Our target is a MarR family winged helix-turn-helix transcriptional regulator from Bacillaceae.

The target sequence we use: MYYGRSDHPDVRARRQRQPENLNAEAAAVTTSLYRAAQQLRLQAEREVLTSRGLSWTTFSMLYDLWMFGAMETSELAASAGVSKATVSNAMKTLEKHAYCVRRRDVRDRRRTFVELTETGTETIASVLPAFHEVEKQFASPLTGEEQEILAGLLTRLGQDAHGRRME

The starting binder: MSWEEIRFKAYMKRIAERMTDEEAEKFKKLAKEFAEKGEDVSREALAEFLKELEKKYAGVDRPPPSSLPTEVLLGKAEALVDVLKER

The predicted pose of the binder on its target:
């Protein structure tokens, strides 16, 4: 069994001469997307969220609950892009601040829903203007036309990442 | 334009781009009926159809829209109608 054969000079040289089997643009897309998302998160946390006792995760949960209404905890985890354990821990903070409540479904007690309170709704609404300033700065290297194209492309990527739409 | 409107329009633009003309006309009709009547039945009809559109085009599967505050439902509906008129 030979772990080093793919690094043999002859094999490496042949691979370098056949770029058609490589997708450099896919690599550039994934790397750039991840780095840009990290920069947005760090900027938002630094400039807007931390001073309000929020992290990116708790902000994302409040935003999704505001945008989509009450959700099961599993749906909120998927929506915010975090584990169910992460949602459970974040809920302790949100409930302590009275931003959210947990409720069990009266018809199926295995289902737990997360719901914004009035205070949580007011909190996310007060954060959004400041967050929009971060978004404007983050997007400012792009023209308005480029922003529109990019938003459409990212939406398409995100829809496929939700596990392929089953028609 | 308020901050809420910016959020709702950005979200709804992607749904509107994929909606059929038939879906667009149905949504506009339901939104008009709710605006004119304000009844629980017309609210539920609008909210239920919005839930279907969000599931179909945004991948959101969530509890019945009756848990959504009326001002948020109205803001989302107004944003979707506005974006549909522009396409």
């Amino acid at each position: 069994m030979y772990y080093g054969r793919s690094d043999h000079p002859d094999v490496r040289a042949r691979r370098q001469r056949q770029p058609e089997n490589l997708n450099a643009e896919a690599a550039a897309v994934t790397t750039s997307l991840y780095r840009a998302a990290q920069q947005l998160r760090l900027q938002a946390e630094r400039e807007v969220l931390t001073s309000r006792g929020l992290s990116w995760t708790t902000f994302s949960m409040l935003y999704d609950l505001w945008m989509f209404g009450a959700m099961e905890t599993s749906e909120l985890a998927a929506s915010a892009g975090v584990s169910k354990a992460t949602v459970s821990n974040a809920m302790k903070t949100l409930e302590k601040h009275a931003y959210c409540v947990r409720r069990r479904d009266v018809r199926d007690r295995r289902r737990t829903f997360v719901e914004l309170t009035e205070t949580g709704t007011e909190t996310i609404a007060s954060v959004l203007p400041a967050f929009h300033e971060v978004e404007k700065q983050f997007a400012s290297p792009l023209t308005g036309e480029e922003q529109e194209i990019l938003a459409g492309l990212l939406t398409r990527l995100g829809q496929d990442a939700h596990g392929r739409r089953m028609e | 334009m308020s901050w809420e409107e910016i959020r709702f329009k950005a979200y709804m633009k992607r749904i509107a781009e994929r909606m059929t003309d038939e879906e667009a006309e149905k949504f506009k009709k339901l939104a008009k009926e709710f605006a004119e009547k304000g009844e629980d039945v017309s609210r539920e009809a609008l909210a239920e159809f919005l839930k279907e559109l969000e599931k179909k085009y945004a991948g959101v599967d969530r509890p019945p829209p009756s848990s959504l505050p009326t001002e948020v439902l109205l803001g989302k509906a107004e944003a979707l109608v506005d974006v549909l008129k522009e396409r």

Every structure and outcome here is a computed prediction, untested by experiment.

Round one brings the binder mutations p.Arg18Gln/p.Pro63Ser. Arg18 hydrogen-bonds to target Gln159, while Pro63, in a loop, rests on target Ala70, Met71 and Phe113. The pair seems highly unfavorable to predicted binding. No reliable placement emerges, and we cannot separate the two effects, so the starting binder remains the best design so far.

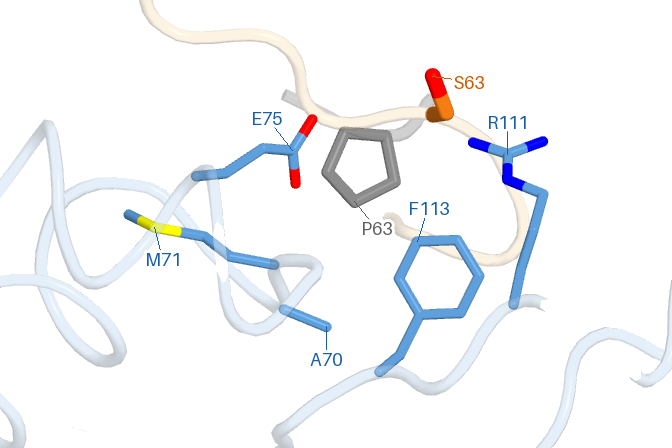
Here is p.Pro63Ser near target Ala70, Met71 and Phe113, with the old side chain gray, the new one orange and target residues blue. These views use one predicted model apiece and draw its polar contacts as dashes; some don't hold up in repeat predictions, and the text doesn't count them.

Round two is p.Ser67Gln/p.Val72Leu. The binder's Ser67 only grazes target Ala70, and its Val72, in helix 4, grazes target Trp66. Probably, this leaves the binder holding far less tightly in the prediction, and we drop it. The position of the binder becomes uncertain. Both side chains grow, so crowding is one possibility.

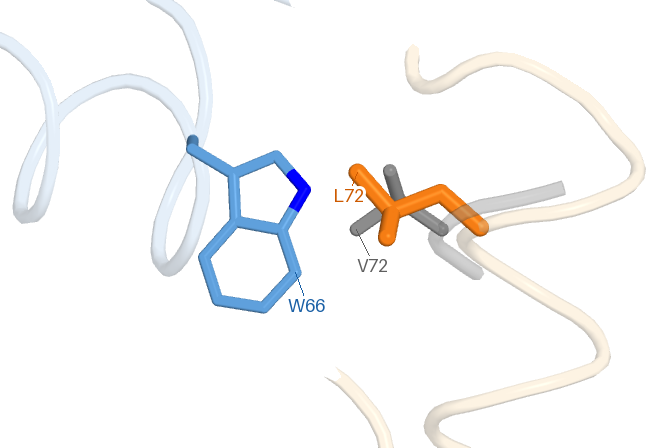
We see p.Val72Leu, overlaid on the earlier pose, beside target Trp66.

Next comes p.Ile6Tyr/p.Tyr57Glu. Binder Ile6 lies against target His132, and Tyr57 makes a backbone hydrogen bond with target Gln159. With these mutations, predicted binding appears far weaker, so neither stays. There is no trustworthy complex to inspect, though added bulk at 6 or an aromatic ring traded for a charge at 57 could be responsible.

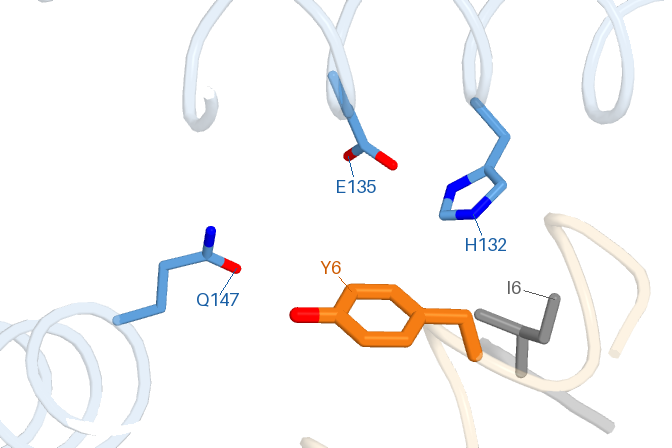
This overlay on the earlier pose shows p.Ile6Tyr with target His132 and Glu135.

In round four, p.Ala58Val/p.Arg62Glu, binder Ala58 brushes target Arg165, while Arg62 leans on target Phe68 and hydrogen-bonds to its backbone. In summary, predicted binding heads sharply downward, and we discard the pair. The binder finds no dependable pose. Glutamate cannot donate a hydrogen bond as arginine does, which may matter, but the valine is also a suspect.

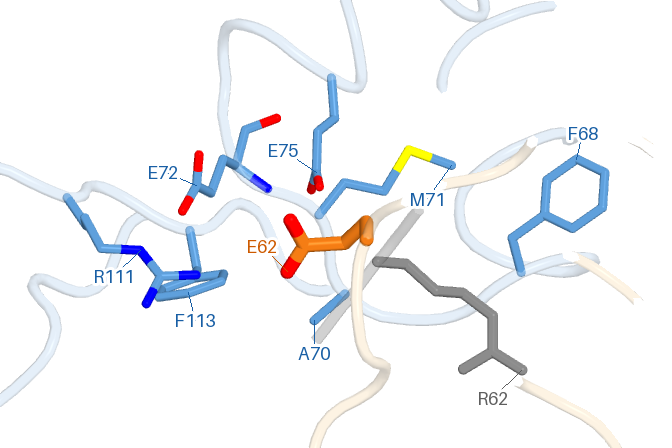
Placed on the earlier pose, p.Arg62Glu appears near target Phe68, Met71 and Glu75.

Round five is p.Lys13Arg/p.Lys76Arg. Binder Lys13 has no lasting partner, whereas Lys76 lies along target Met67 and hydrogen-bonds to its backbone. This variant is predicted to perform far worse than the best design so far, and is set aside. Its placement is unreliable even though both charges are preserved. Perhaps arginine's broader tip fits poorly at 76.

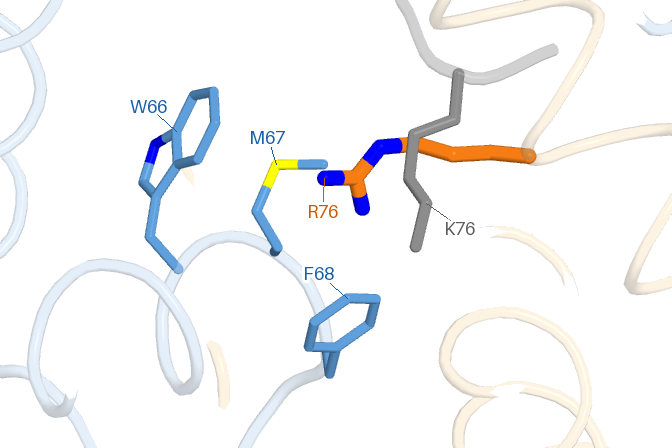
This is p.Lys76Arg beside target Trp66, Met67 and Phe68.

Round six takes p.Ser67Gln alone, at the binder's light contact with target Ala70. It seems strongly unfavorable to modelled binding, so the starting design stays. Again the pose is uncertain. This mutation could account for round two by itself, although so faint a contact does not explain why.

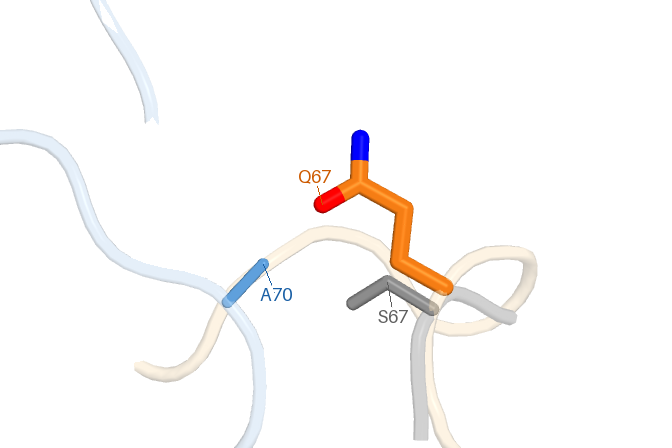
Here p.Ser67Gln is laid onto the earlier pose next to target Ala70.

Now consider p.Glu4Lys/p.Arg7Tyr, in the binder's first helix. Glu4 touches target Trp66. Arg7 lies against target Tyr63, Trp66, Leu128 and Phe131, and forms a salt bridge with target Glu135. Probably, the pair makes the modelled binding tighter, and it becomes the best design so far. Lys4 keeps the Trp66 contact. Tyr7 packs against target Tyr63, Trp66, Leu128, His132 and Glu135, and a hydrogen bond to Glu135 replaces the salt bridge. A ring plausibly suits this largely aromatic patch, and lysine may favor the face of the tryptophan, but the credit belongs to the pair.

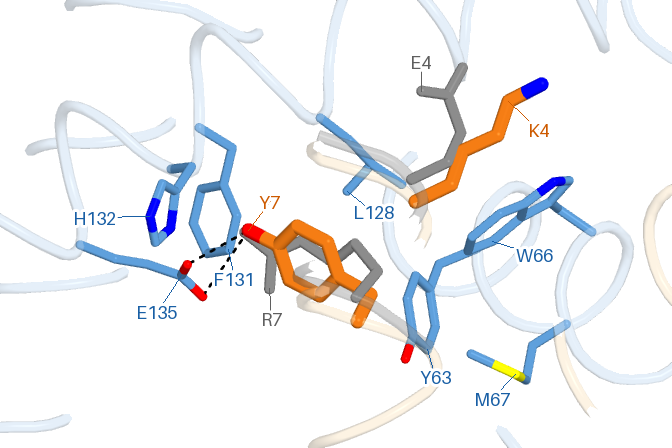
We see p.Glu4Lys/p.Arg7Tyr among target Tyr63, Trp66, Leu128, His132 and Glu135.

Round eight, p.Tyr11His, changes a helix 1 residue resting on target Met67 and Phe68. With histidine, the binder appears to bind more tightly in the prediction, and we carry it forward. His11 keeps both partners, and binder Glu54 now reaches target Phe68. The smaller ring may let its neighbors settle closer.

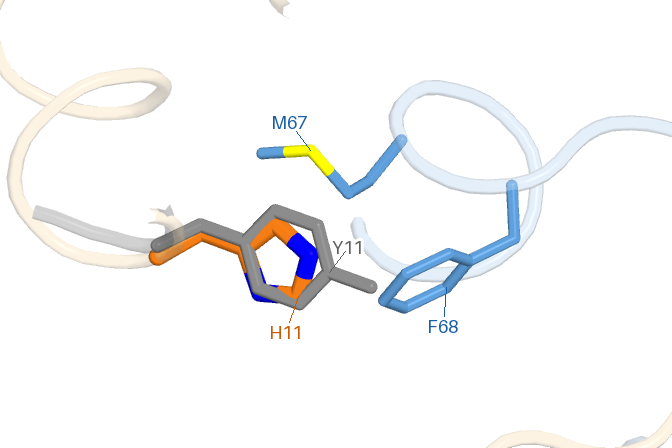
This view shows p.Tyr11His against target Met67 and Phe68.

Round nine is p.Val60Ile/p.Pro63Ser, in the binder's loop. Val60 sits on target Phe68, and Pro63 by now only skims target Glu75 and Phe113. The direction of predicted binding is upward, so both join the best design so far. Ile60 holds Phe68 and extends to target Ser79. Ser63 hydrogen-bonds to target Glu75 and Arg111, with its backbone also bonding to Glu75, and binder Ser66 gains a hydrogen bond to the backbone of target Ala70. Serine offers a hydroxyl and a backbone NH that proline lacks, which likely suits these charged neighbors, though isoleucine may contribute too. Recall that this serine fared differently in round one, with another partner and background.

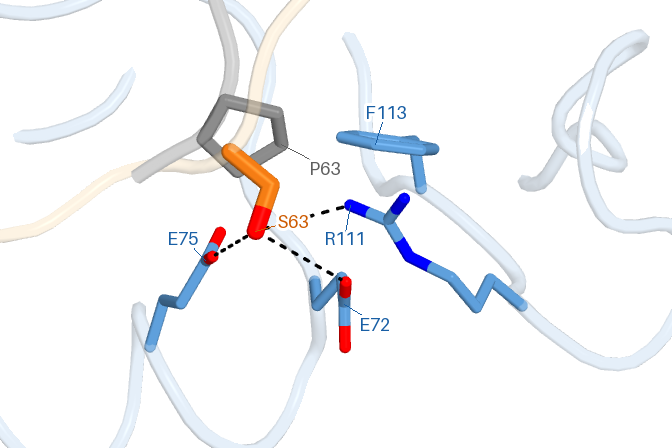
Here is p.Pro63Ser with target Glu75, Arg111 and Phe113.

Next is p.Phe8Ile, where the binder's ring packs against target Trp66 and Met67. The variant is predicted to perform far worse than the best design so far, so phenylalanine stays. Ile8 touches the same residues, and binder Lys13 even gains a salt bridge to target Glu148. Presumably a branched side chain cannot match a flat ring here.

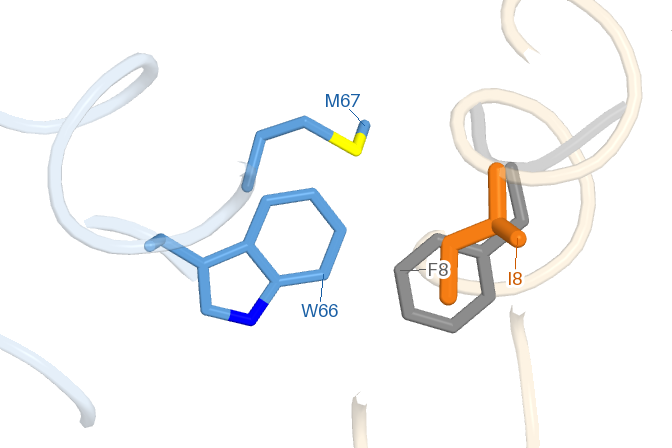
We see p.Phe8Ile beside target Trp66 and Met67.

Round eleven, p.Trp3Leu, replaces a binder residue nestled against target Trp66, Ala125, Leu128 and Pro129. The mutation seems very unfavorable to computed binding, and we leave it behind. No convincing pose remains. Leucine is hydrophobic too, but is probably too small to span this patch.

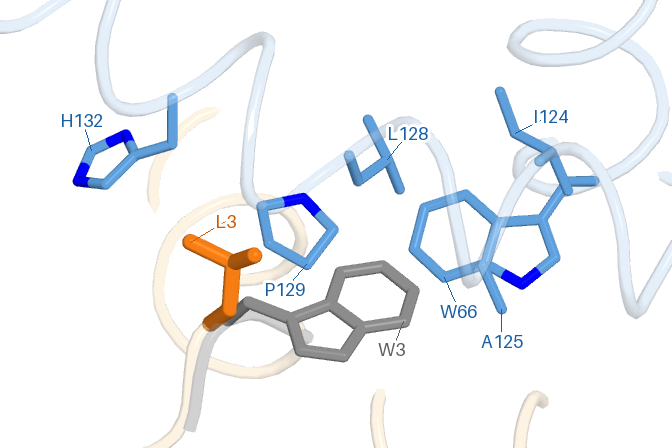
This is p.Trp3Leu among target Trp66, Ala125, Leu128 and Pro129.

In p.Arg14Leu/p.Ser66Glu, binder Arg14 lies on target Thr155, and Ser66 hydrogen-bonds to the backbone of target Ala70. Probably, the pair leaves predicted binding weaker, so it is not kept. Leu14 still touches Thr155, while Glu66 swaps the backbone bond for a salt bridge with target Arg107. That trade may be a poor one, or the loss of arginine may be the cost.

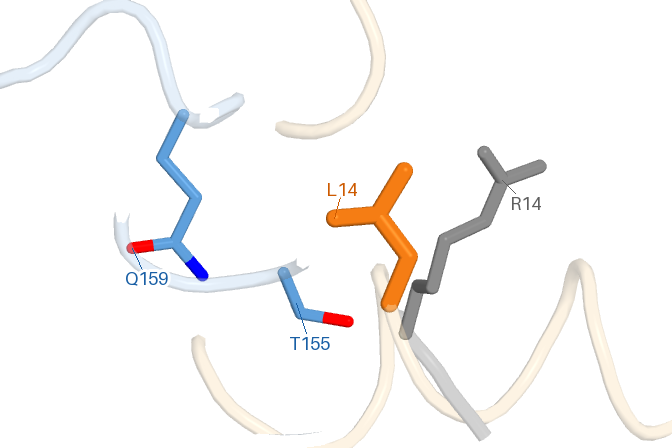
Here p.Arg14Leu sits near target Thr155 and Gln159.

Round thirteen isolates p.Arg18Gln, at the binder's hydrogen bond to target Gln159. With it, the binder appears to hold about as tightly in the prediction, and we retain arginine. Gln18 still touches Gln159, but both its hydrogen bond and that of binder Tyr57 disappear. These bonds apparently contribute little in this design.

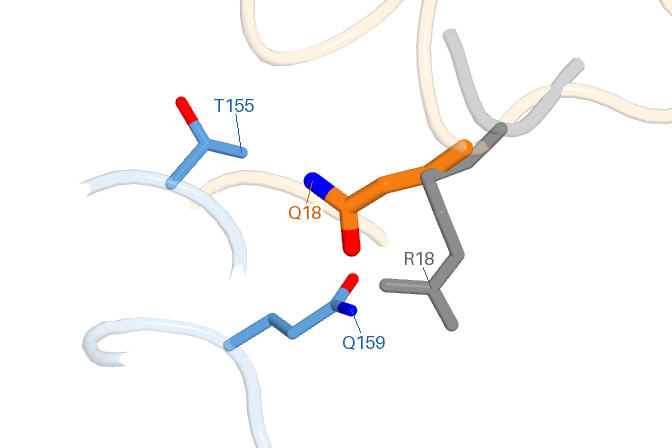
This view shows p.Arg18Gln by target Thr155 and Gln159.

Round fourteen combines p.Trp3Leu/p.Ser66Glu, changing the binder's ring on target Trp66 and Leu128 and its hydrogen bond to target Ala70. Predicted binding goes steeply downward, and neither is adopted. The complex is poorly defined, as with Leu3 alone, so the missing tryptophan is a sufficient explanation.

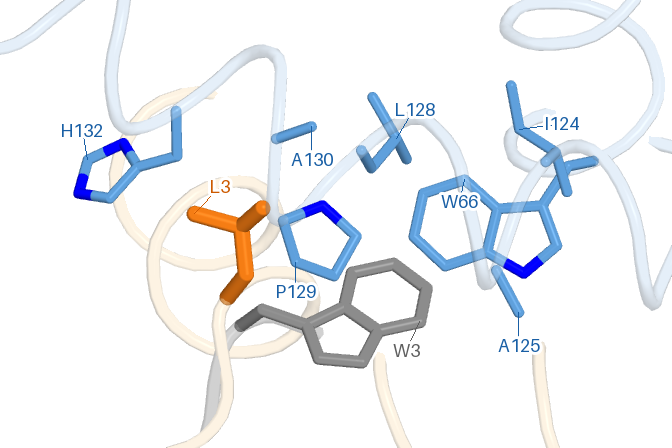
Overlaid on the earlier pose, p.Trp3Leu faces target Trp66, Leu128 and Pro129.

Then comes p.Trp3Leu/p.Phe8Ile, replacing binder rings that both touch target Trp66. This variant is expected to perform far worse than the best design so far, which stands. It has no credible placement. Each mutation was costly alone, likely through lost aromatic packing.

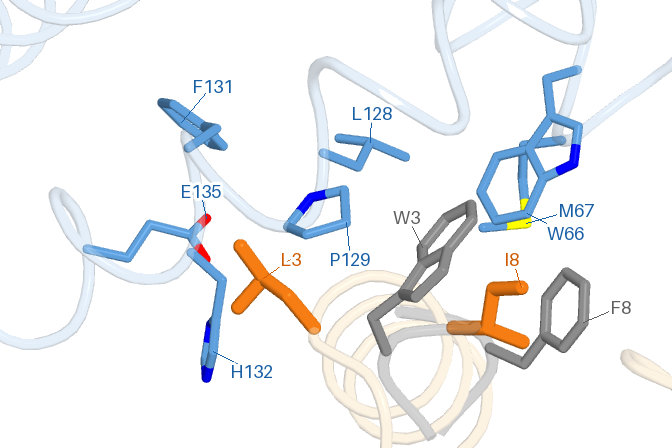
We see p.Trp3Leu/p.Phe8Ile on the earlier pose, near target Trp66, Met67 and Leu128.

Round sixteen is p.Phe8Ile/p.Arg18Gln, at the binder's contacts with target Trp66, Met67 and Gln159. It seems markedly unfavorable to predicted binding, and we pass over it. Ile8 keeps its partners, and Gln18 touches target Thr155 and hydrogen-bonds to Gln159. Binder Lys13 again pairs with target Glu148, while Tyr57 loses its bond. The single mutations point to Ile8 as the cause.

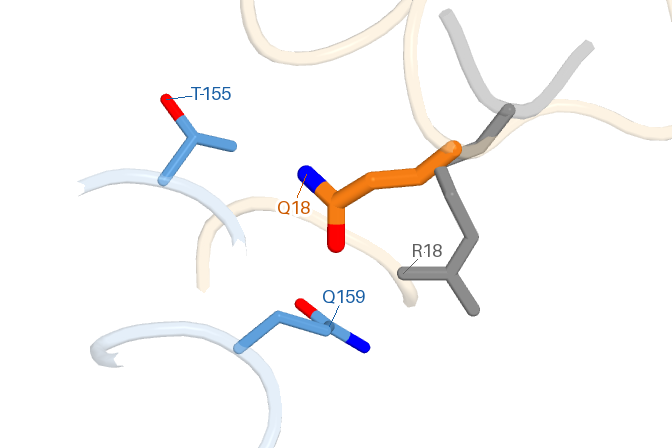
Here is p.Arg18Gln with target Thr155 and Gln159.

With p.Phe8Tyr, we add a hydroxyl to the binder's ring on target Trp66 and Met67. Probably, this leaves the modelled binding far looser, so Phe8 remains. The pose becomes uncertain. Aromaticity alone is apparently insufficient, and the hydroxyl may lack room or a partner.

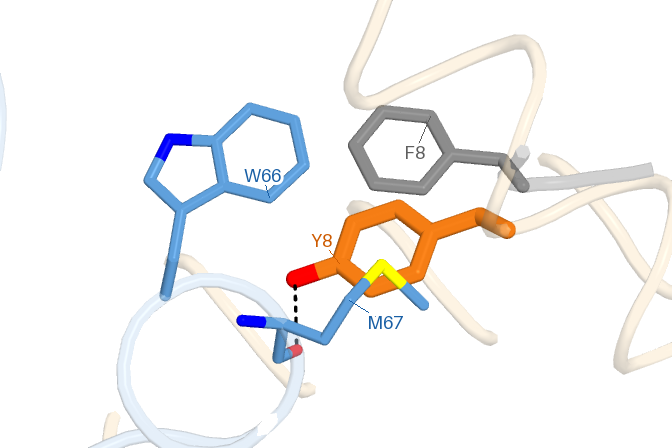
This is p.Phe8Tyr next to target Trp66 and Met67.

Round eighteen, p.Leu68Val, shortens a binder loop residue touching target Phe68. With valine, predicted binding appears about the same, and we keep leucine. Val68 preserves the contact, suggesting some freedom in size here.

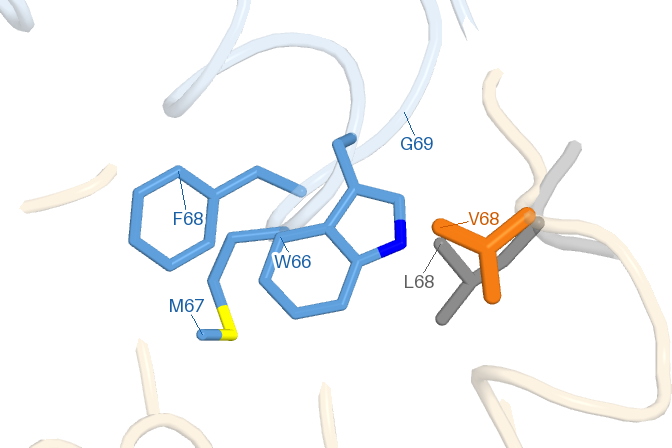
We see p.Leu68Val near target Met67, Phe68 and Gly69.

The overall best is therefore the round nine design, p.Glu4Lys/p.Arg7Tyr/p.Tyr11His/p.Val60Ile/p.Pro63Ser, which is predicted to bind far better than the starting binder.

Its sequence is: MSWKEIYFKAHMKRIAERMTDEEAEKFKKLAKEFAEKGEDVSREALAEFLKELEKKYAGIDRSPPSSLPTEVLLGKAEALVDVLKER

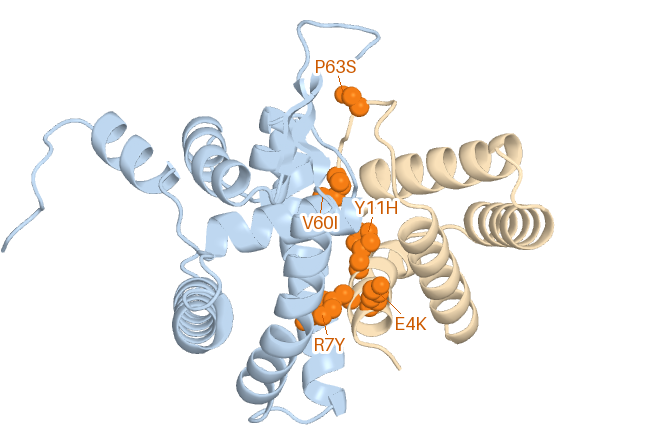
The whole complex shows the target in pale blue, the binder in pale orange and the mutated side chains as orange spheres.

So what does this target want? The predictions favor a helix presenting rings to the surface around target Trp66, Met67, Phe68 and Leu128. On the binder, that means tryptophan at 3, phenylalanine at 8, histidine at 11, and tyrosine at 7 reaching target Glu135, accompanied by lysine at 4. In the loop, they favor isoleucine at 60 on target Phe68, together with serine at 63 bonding to target Glu75 and Arg111. Binder positions 18 and 68 tolerate the modest changes tried.

The predictions argue against leucine at binder position 3, isoleucine or tyrosine at 8, and glutamine at 67. More tentatively, since these changed only in pairs, they favor keeping binder Arg62, Ser66 and Lys76, which hydrogen-bond to the target's backbone. And a new salt bridge is no assurance of better predicted binding.